# Nanobody design against a DUF465 domain-containing protein

The target is a DUF465 domain-containing protein from Hyphomonadaceae.

Target sequence: MDGTHFDFDETTRQLQARLDQLEAEHRLLDEQVTAQQMAGADMITLQRLKREKLRLKDEISRVRGLIRPDIIA

Starting nanobody, numbered sequentially along the chain: QVQLQESGGGLVQAGGSLRLSCAASGNISIIFRMGWYRQAPGKEREFVAAIYPLGRTEYADSVKGRFTISRDNAKNTVYLQMNSLKPEDTAVYYCASNEGDYWGQGTQVTVSS

Computed backbone of the complex, before any changes:
Amino acid sequence: MDGTHFDFDETTRQLQARLDQLEAEHRLLDEQVTAQQMAGADMITLQRLKREKLRLKDEISRVRGLIRPDIIA
Amino acid sequence: QVQLQESGGGLVQAGGSLRLSCAASGNISIIFRMGWYRQAPGKEREFVAAIYPLGRTEYADSVKGRFTISRDNAKNTVYLQMNSLKPEDTAVYYCASNEGDYWGQGTQVTVSS
């Protein structure tokens, strides 16, 4: 076994920290979209921000799957 | 409307370093992430690095460990520290908002052997 294997507990902590950060970014982006809607931003501006939000949601789902691959419901 | 202004490009010898800056102005409230892209002659524009509002970073594999992206929120400015430069890094470097919603004019980086 080479010396490049990571500590499983440390790997889980790193994935959880990444997930917490991504969820905080998602909340921030959600607030940004709402603020732009209330400010009357045009449709293209809103679509671009919503695209970023969708990409972030997809990454959150991927990371959640890495943390809990064998949990059902 | 967002305006992006790059600076810091130039000529440098292989193994050297440069620091690029990108100042954002205008309606910066519509920016979520900032990034750097580059385009060498005859090649397609490629992703280099990005930074998100809470400090998360992303890098292309070709620059990991050599380039560092950072930001100064007080100046609405993003930096690209480029170390251990190679001739292959020669390109026009562009600052971009989000996934390329707005682009700067580009700054030339030339790495001589």

All structures and binding effects here are a model's predictions, presumably reasonable but not measured.

## Trial 1: Y102R

Carrying Y102R, the binder is predicted to bind worse than the starting design. In CDR3, Tyr102 only grazes target Arg48, and Arg102 finds no lasting partner, perhaps because the positive charges repel. Elsewhere, binder Phe32 shifts from target Leu29 to Leu49 and Glu52, and binder Tyr52 and Glu99 lose packing contacts.

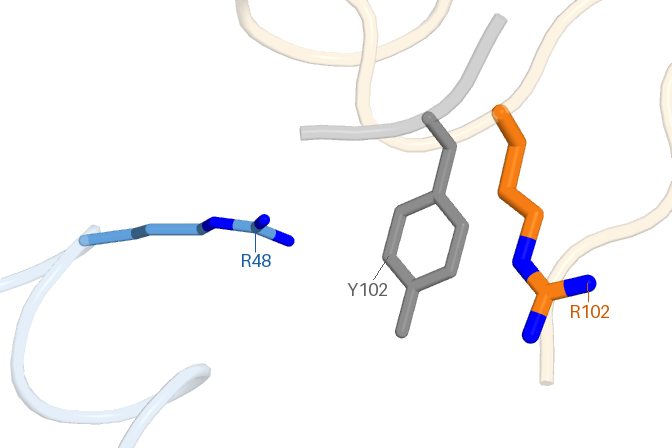
Y102R beside target Arg48, with the old side chain gray, the new one orange and target residues blue. Here and below, any dashes link polar atoms that lie close in one sampled model; the description keeps to bonds found in a majority of the models.

## Trial 2: R33Y and Y102S

Per the model, R33Y with Y102S probably lowers affinity greatly. Binder Arg33 (CDR1) and Tyr102 only brush target Glu52 and Arg48, respectively, yet the variant cannot be placed reliably. Such light contacts do not explain the loss.

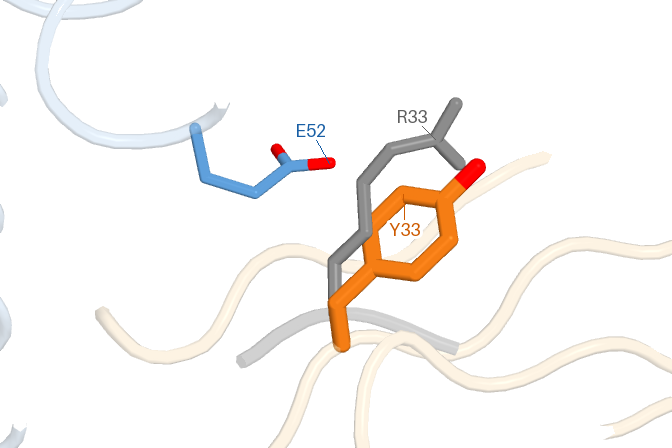
R33Y near target Glu52, overlaid on the earlier pose.

## Trial 3: I31E and L54Y

Against the target, the I31E and L54Y variant is predicted to perform far worse than the starting design. Binder Ile31 has a backbone hydrogen bond with target Gln32, while Leu54 in CDR2 rests against target Ala24, Glu25 and Leu28. The variant's position is uncertain; tyrosine may crowd that helical surface, but either swap could be responsible.

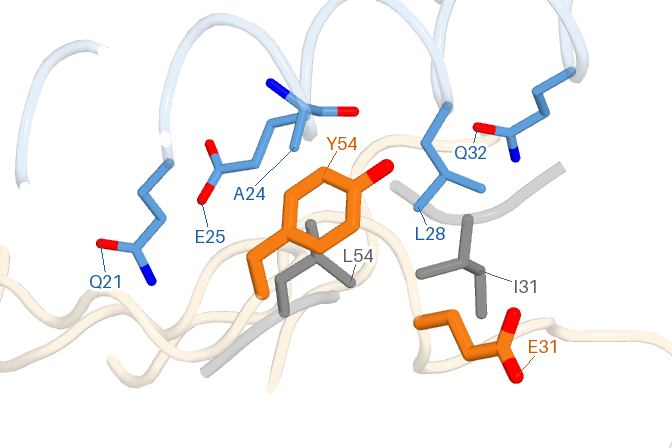
L54Y and I31E on the earlier pose, with target Ala24, Glu25, Leu28 and Gln32.

## Trial 4: E99S

E99S is expected to improve binding. In CDR3, Glu99 forms a salt bridge with target Arg55 but sits near the negative target Glu52. Serine keeps the backbone hydrogen bond with Glu52 and adds hydrogen bonds to both residues, which, with less repulsion, plausibly outweighs the lost bridge. E99S is carried forward.

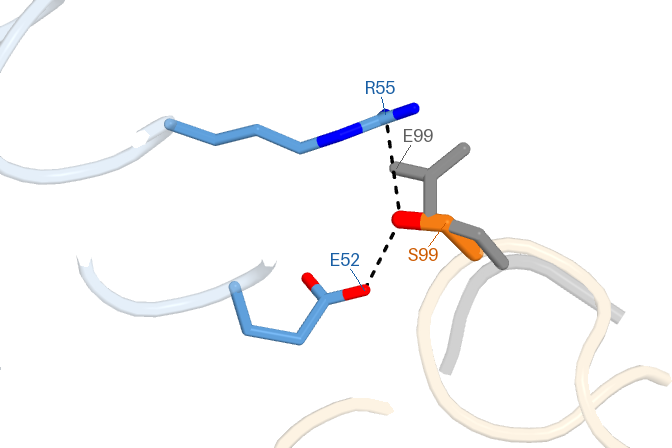
E99S with target Glu52 and Arg55.

## Trial 5: D101E

Carrying D101E, the binder is predicted to bind far worse than the best design so far. Binder Asp101 forms a salt bridge with target Arg48, close to target Glu52. Glutamate keeps the charge but yields no dependable pose, suggesting that one extra methylene spoils the fit.

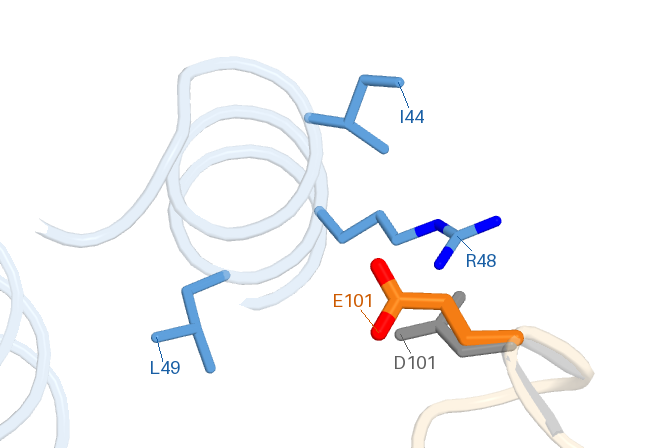
D101E on the earlier pose, with target Ile44, Arg48 and Leu49.

## Trial 6: I31Y and S99N

Per the model, I31Y with S99N probably lowers affinity sharply. No trustworthy complex emerges. The larger side chains may disturb binder Ile31's backbone bond with target Gln32 or binder Ser99's bonds to target Glu52 and Arg55; their effects cannot be separated.

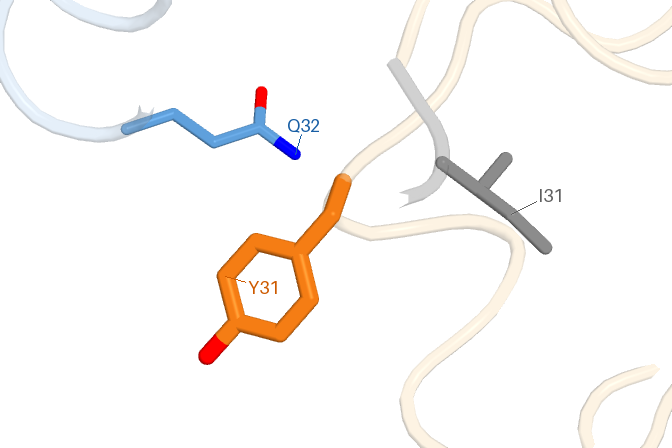
I31Y near target Gln32, overlaid on the earlier pose.

## Trial 7: P53T

Against the target, the P53T variant is predicted to perform worse than the best design so far. Both proline and threonine touch target Leu28 from CDR2. However, binder Asn98 and Ser99 lose their contacts with target Glu52, while binder Phe32 gains packing against Leu49 and Glu52. Removing the rigid proline may change how the binder sits.

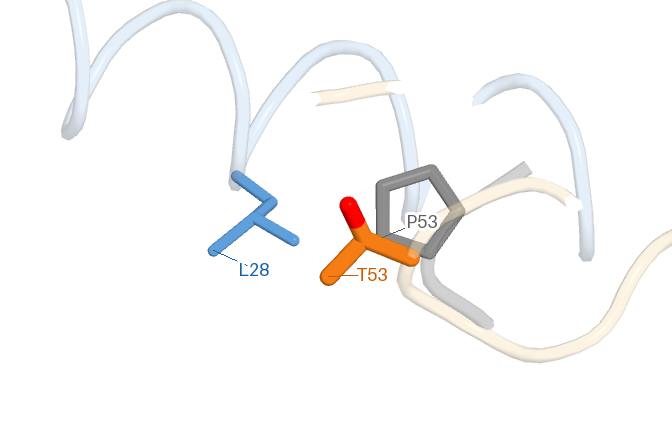
P53T with target Leu28.

## Trial 8: S99D

S99D is expected to weaken binding. Aspartate retains the backbone bond with target Glu52 but loses serine's other hydrogen bonds to Glu52 and Arg55. As with the original glutamate, a negative charge seems poorly suited here.

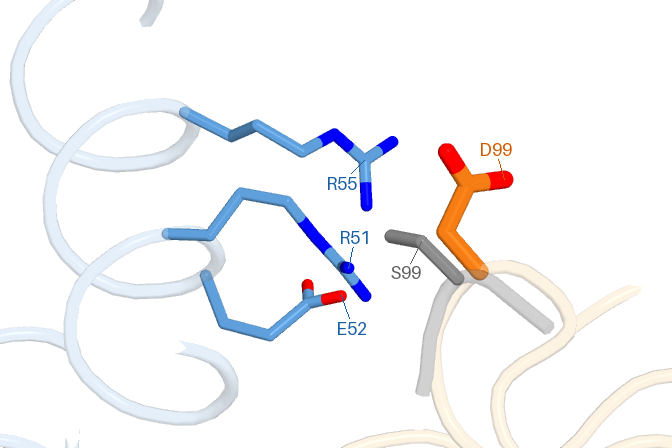
S99D with target Arg51, Glu52 and Arg55.

## Trial 9: I28T, R56L and S99R

Carrying I28T, R56L and S99R, the binder is predicted to bind better than the best design so far. Binder position 28 makes no stable contact before or after. Binder Leu56 still lies against target Gln21, Leu22 and Glu25, trading arginine's salt bridge with Glu25 for a backbone hydrogen bond and removing a positive charge near target Arg18.

Binder Arg99 forms a salt bridge with target Glu52, though it lies near the like-charged target Arg55. Binder Phe32 and Tyr52 also gain packing. Better charge matching may explain the gain, but no swap is isolated. All three are carried forward.

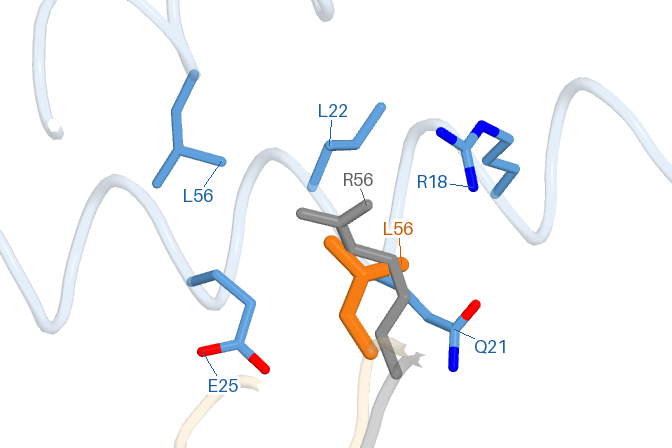
R56L with target Arg18, Gln21, Leu22 and Glu25.

## Trial 10: R99F

Per the model, R99F probably lowers affinity for the target. Phenylalanine still leans on target Glu52 and Arg55 but cannot form the salt bridge, and binder Asp101 now lies near the like-charged Glu52. Packing alone appears insufficient here.

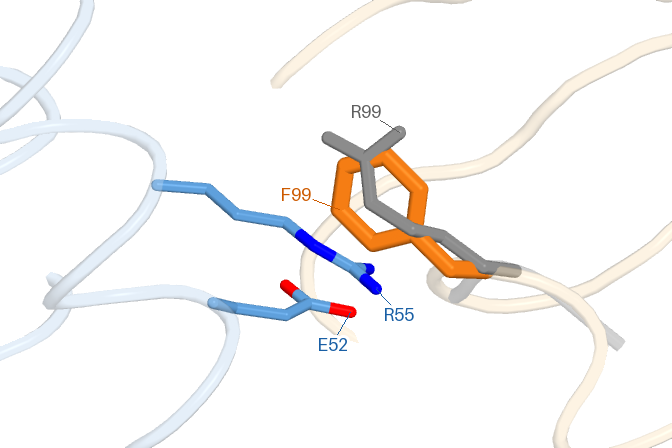
R99F with target Glu52 and Arg55.

## Trial 11: L56Y

Against the target, the L56Y variant is predicted to perform on par with the best design so far. Tyrosine preserves leucine's contacts and adds packing and a hydrogen bond with target Arg18. These bring no evident benefit, so the binder keeps Leu56.

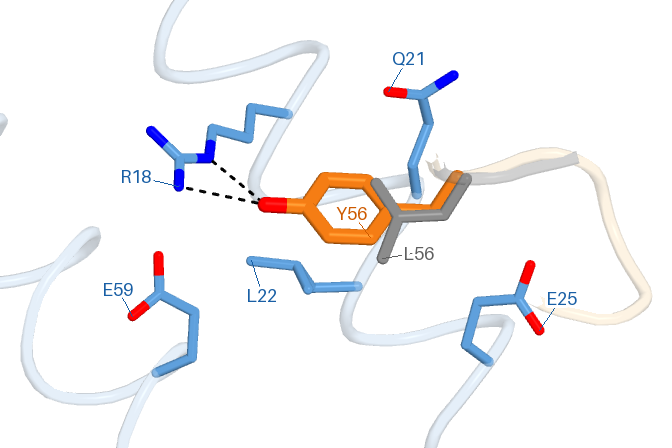
L56Y with target Arg18, Gln21, Leu22 and Glu25.

## Trial 12: F32Y and P53T

F32Y with P53T is expected to improve binding. Binder Phe32 touches target Glu25, Leu28, Leu29 and Leu56; Tyr32 instead lies against Leu29, Leu49 and Glu52 and hydrogen-bonds to Glu52. Binder Thr53 still meets target Leu28. Binder Tyr52 gains packing with target Glu52, and binder Leu56 and Thr57 reach target Arg18.

Tyrosine's ring and hydroxyl plausibly suit this patch of leucines beside an acid. Since P53T alone hurts in trial 7, the gain may come from F32Y or the combination, though the surrounding design has also changed. Both swaps are carried forward.

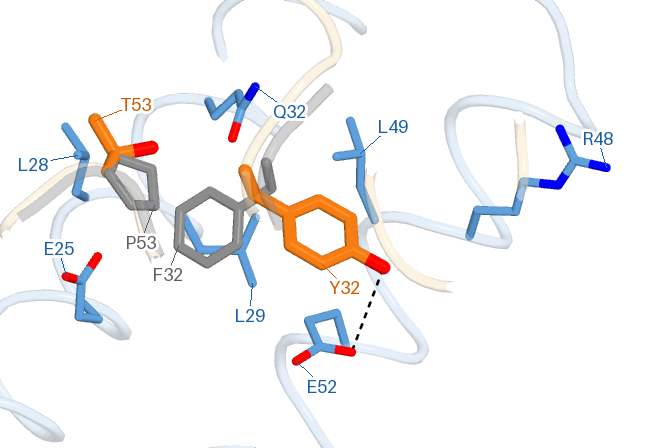
F32Y and P53T with target Leu28, Leu29, Leu49 and Glu52.

## Trial 13: Y52F and E58W

Carrying Y52F and E58W, the binder is predicted to bind far worse than the best design so far. Binder Tyr52 hydrogen-bonds to target Glu52, whereas binder Glu58 hardly reaches target Arg18. With the variant's placement unresolved, the missing hydroxyl and the bulky tryptophan are both possible causes.

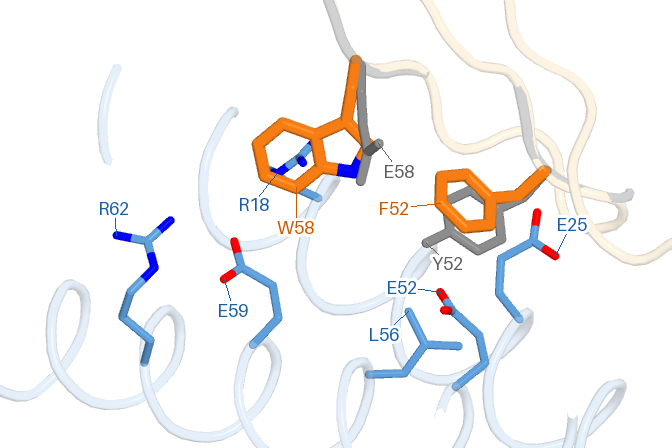
Y52F and E58W on the earlier pose, with target Arg18, Glu25, Glu52 and Leu56.

## Trial 14: G55D

Per the model, G55D probably lowers affinity greatly. Binder Gly55 makes a backbone hydrogen bond with target Glu25, and the variant has no reliable pose. Aspartate may repel that glutamate or distort a turn that needs glycine's flexibility.

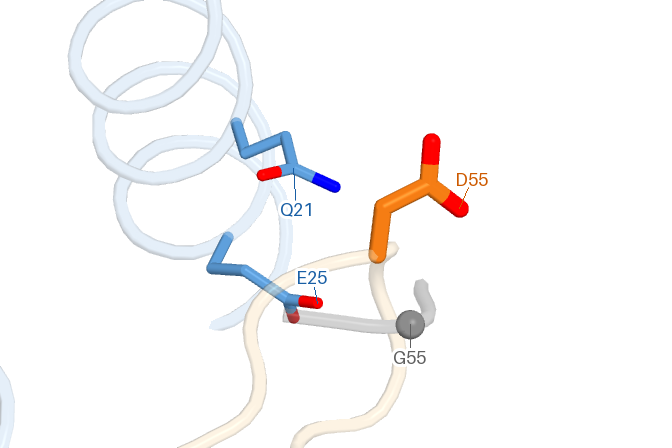
G55D on the earlier pose, with target Gln21 and Glu25.

## Trial 15: G55Y and T57W

Against the target, the G55Y and T57W variant is predicted to perform far worse than the best design so far. Binder Gly55 and Thr57 have backbone bonds with target Glu25 and Arg18, respectively. The model cannot settle on a complex, perhaps because large rings block this close approach.

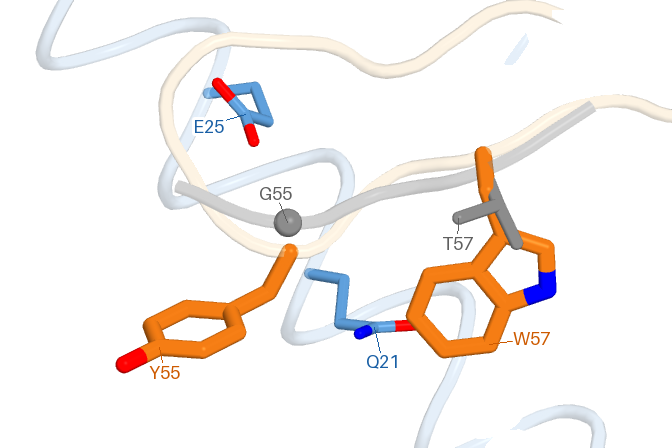
G55Y and T57W on the earlier pose, with target Gln21 and Glu25.

## Trial 16: Y32I, Y52R and T53H

Together, Y32I, Y52R and T53H are expected to weaken binding severely. Binder Ile32 keeps tyrosine's packing but loses its hydrogen bond to target Glu52. Binder Arg52 replaces packing and a hydrogen bond to that glutamate with a salt bridge, and binder His53 still touches target Leu28. Binder Ser29 and Ile31 lose their backbone bonds with target Gln32, suggesting that the combination unseats CDR1.

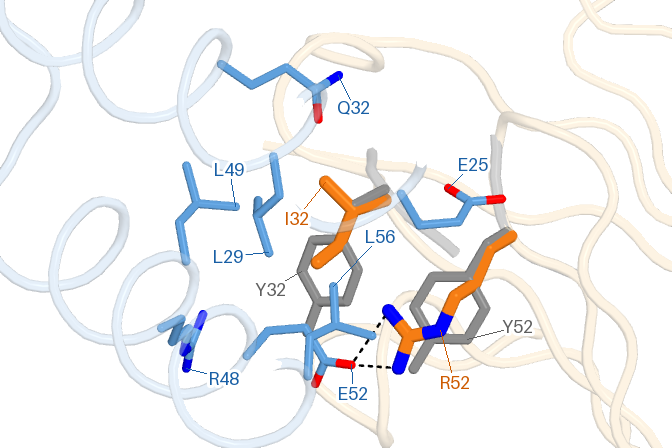
Y32I and Y52R with target Glu25, Leu29, Gln32, Leu49 and Glu52.

## The final design

The best design overall comes from trial 12 and is predicted to bind far better than the start, with a confidently modelled interface. It carries I28T, F32Y, P53T, R56L and E99R.

Final sequence: QVQLQESGGGLVQAGGSLRLSCAASGNTSIIYRMGWYRQAPGKEREFVAAIYTLGLTEYADSVKGRFTISRDNAKNTVYLQMNSLKPEDTAVYYCASNRGDYWGQGTQVTVSS

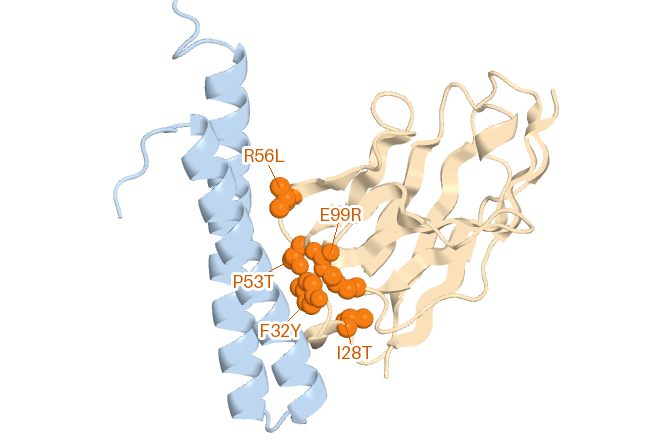
The final complex, with the target pale blue, the binder pale orange and side chains that differ from the start as orange spheres.

## What this target wants

The predictions favor polar partners around target Glu52: tyrosines at binder positions 32 and 52 that both pack and hydrogen-bond, and arginine at 99 for a salt bridge. Nearby, the short acidic Asp101 suits target Arg48, while binder Ser29 and Ile31 hold target Gln32 through backbone bonds.

In CDR2, they favor a close fit along the target helix, with Thr53 (alongside Tyr32) and Leu54 against target Leu28, and backbone bonds from positions 54 to 57 to target Glu25 and Arg18. Binder position 56 accepts leucine or tyrosine.

They disfavor acids or phenylalanine at binder position 99, a longer acid at 101 and replacing Gly55. Large aromatics at 31, 33, 54, 57 and 58 also warrant caution, though each appears only alongside another swap.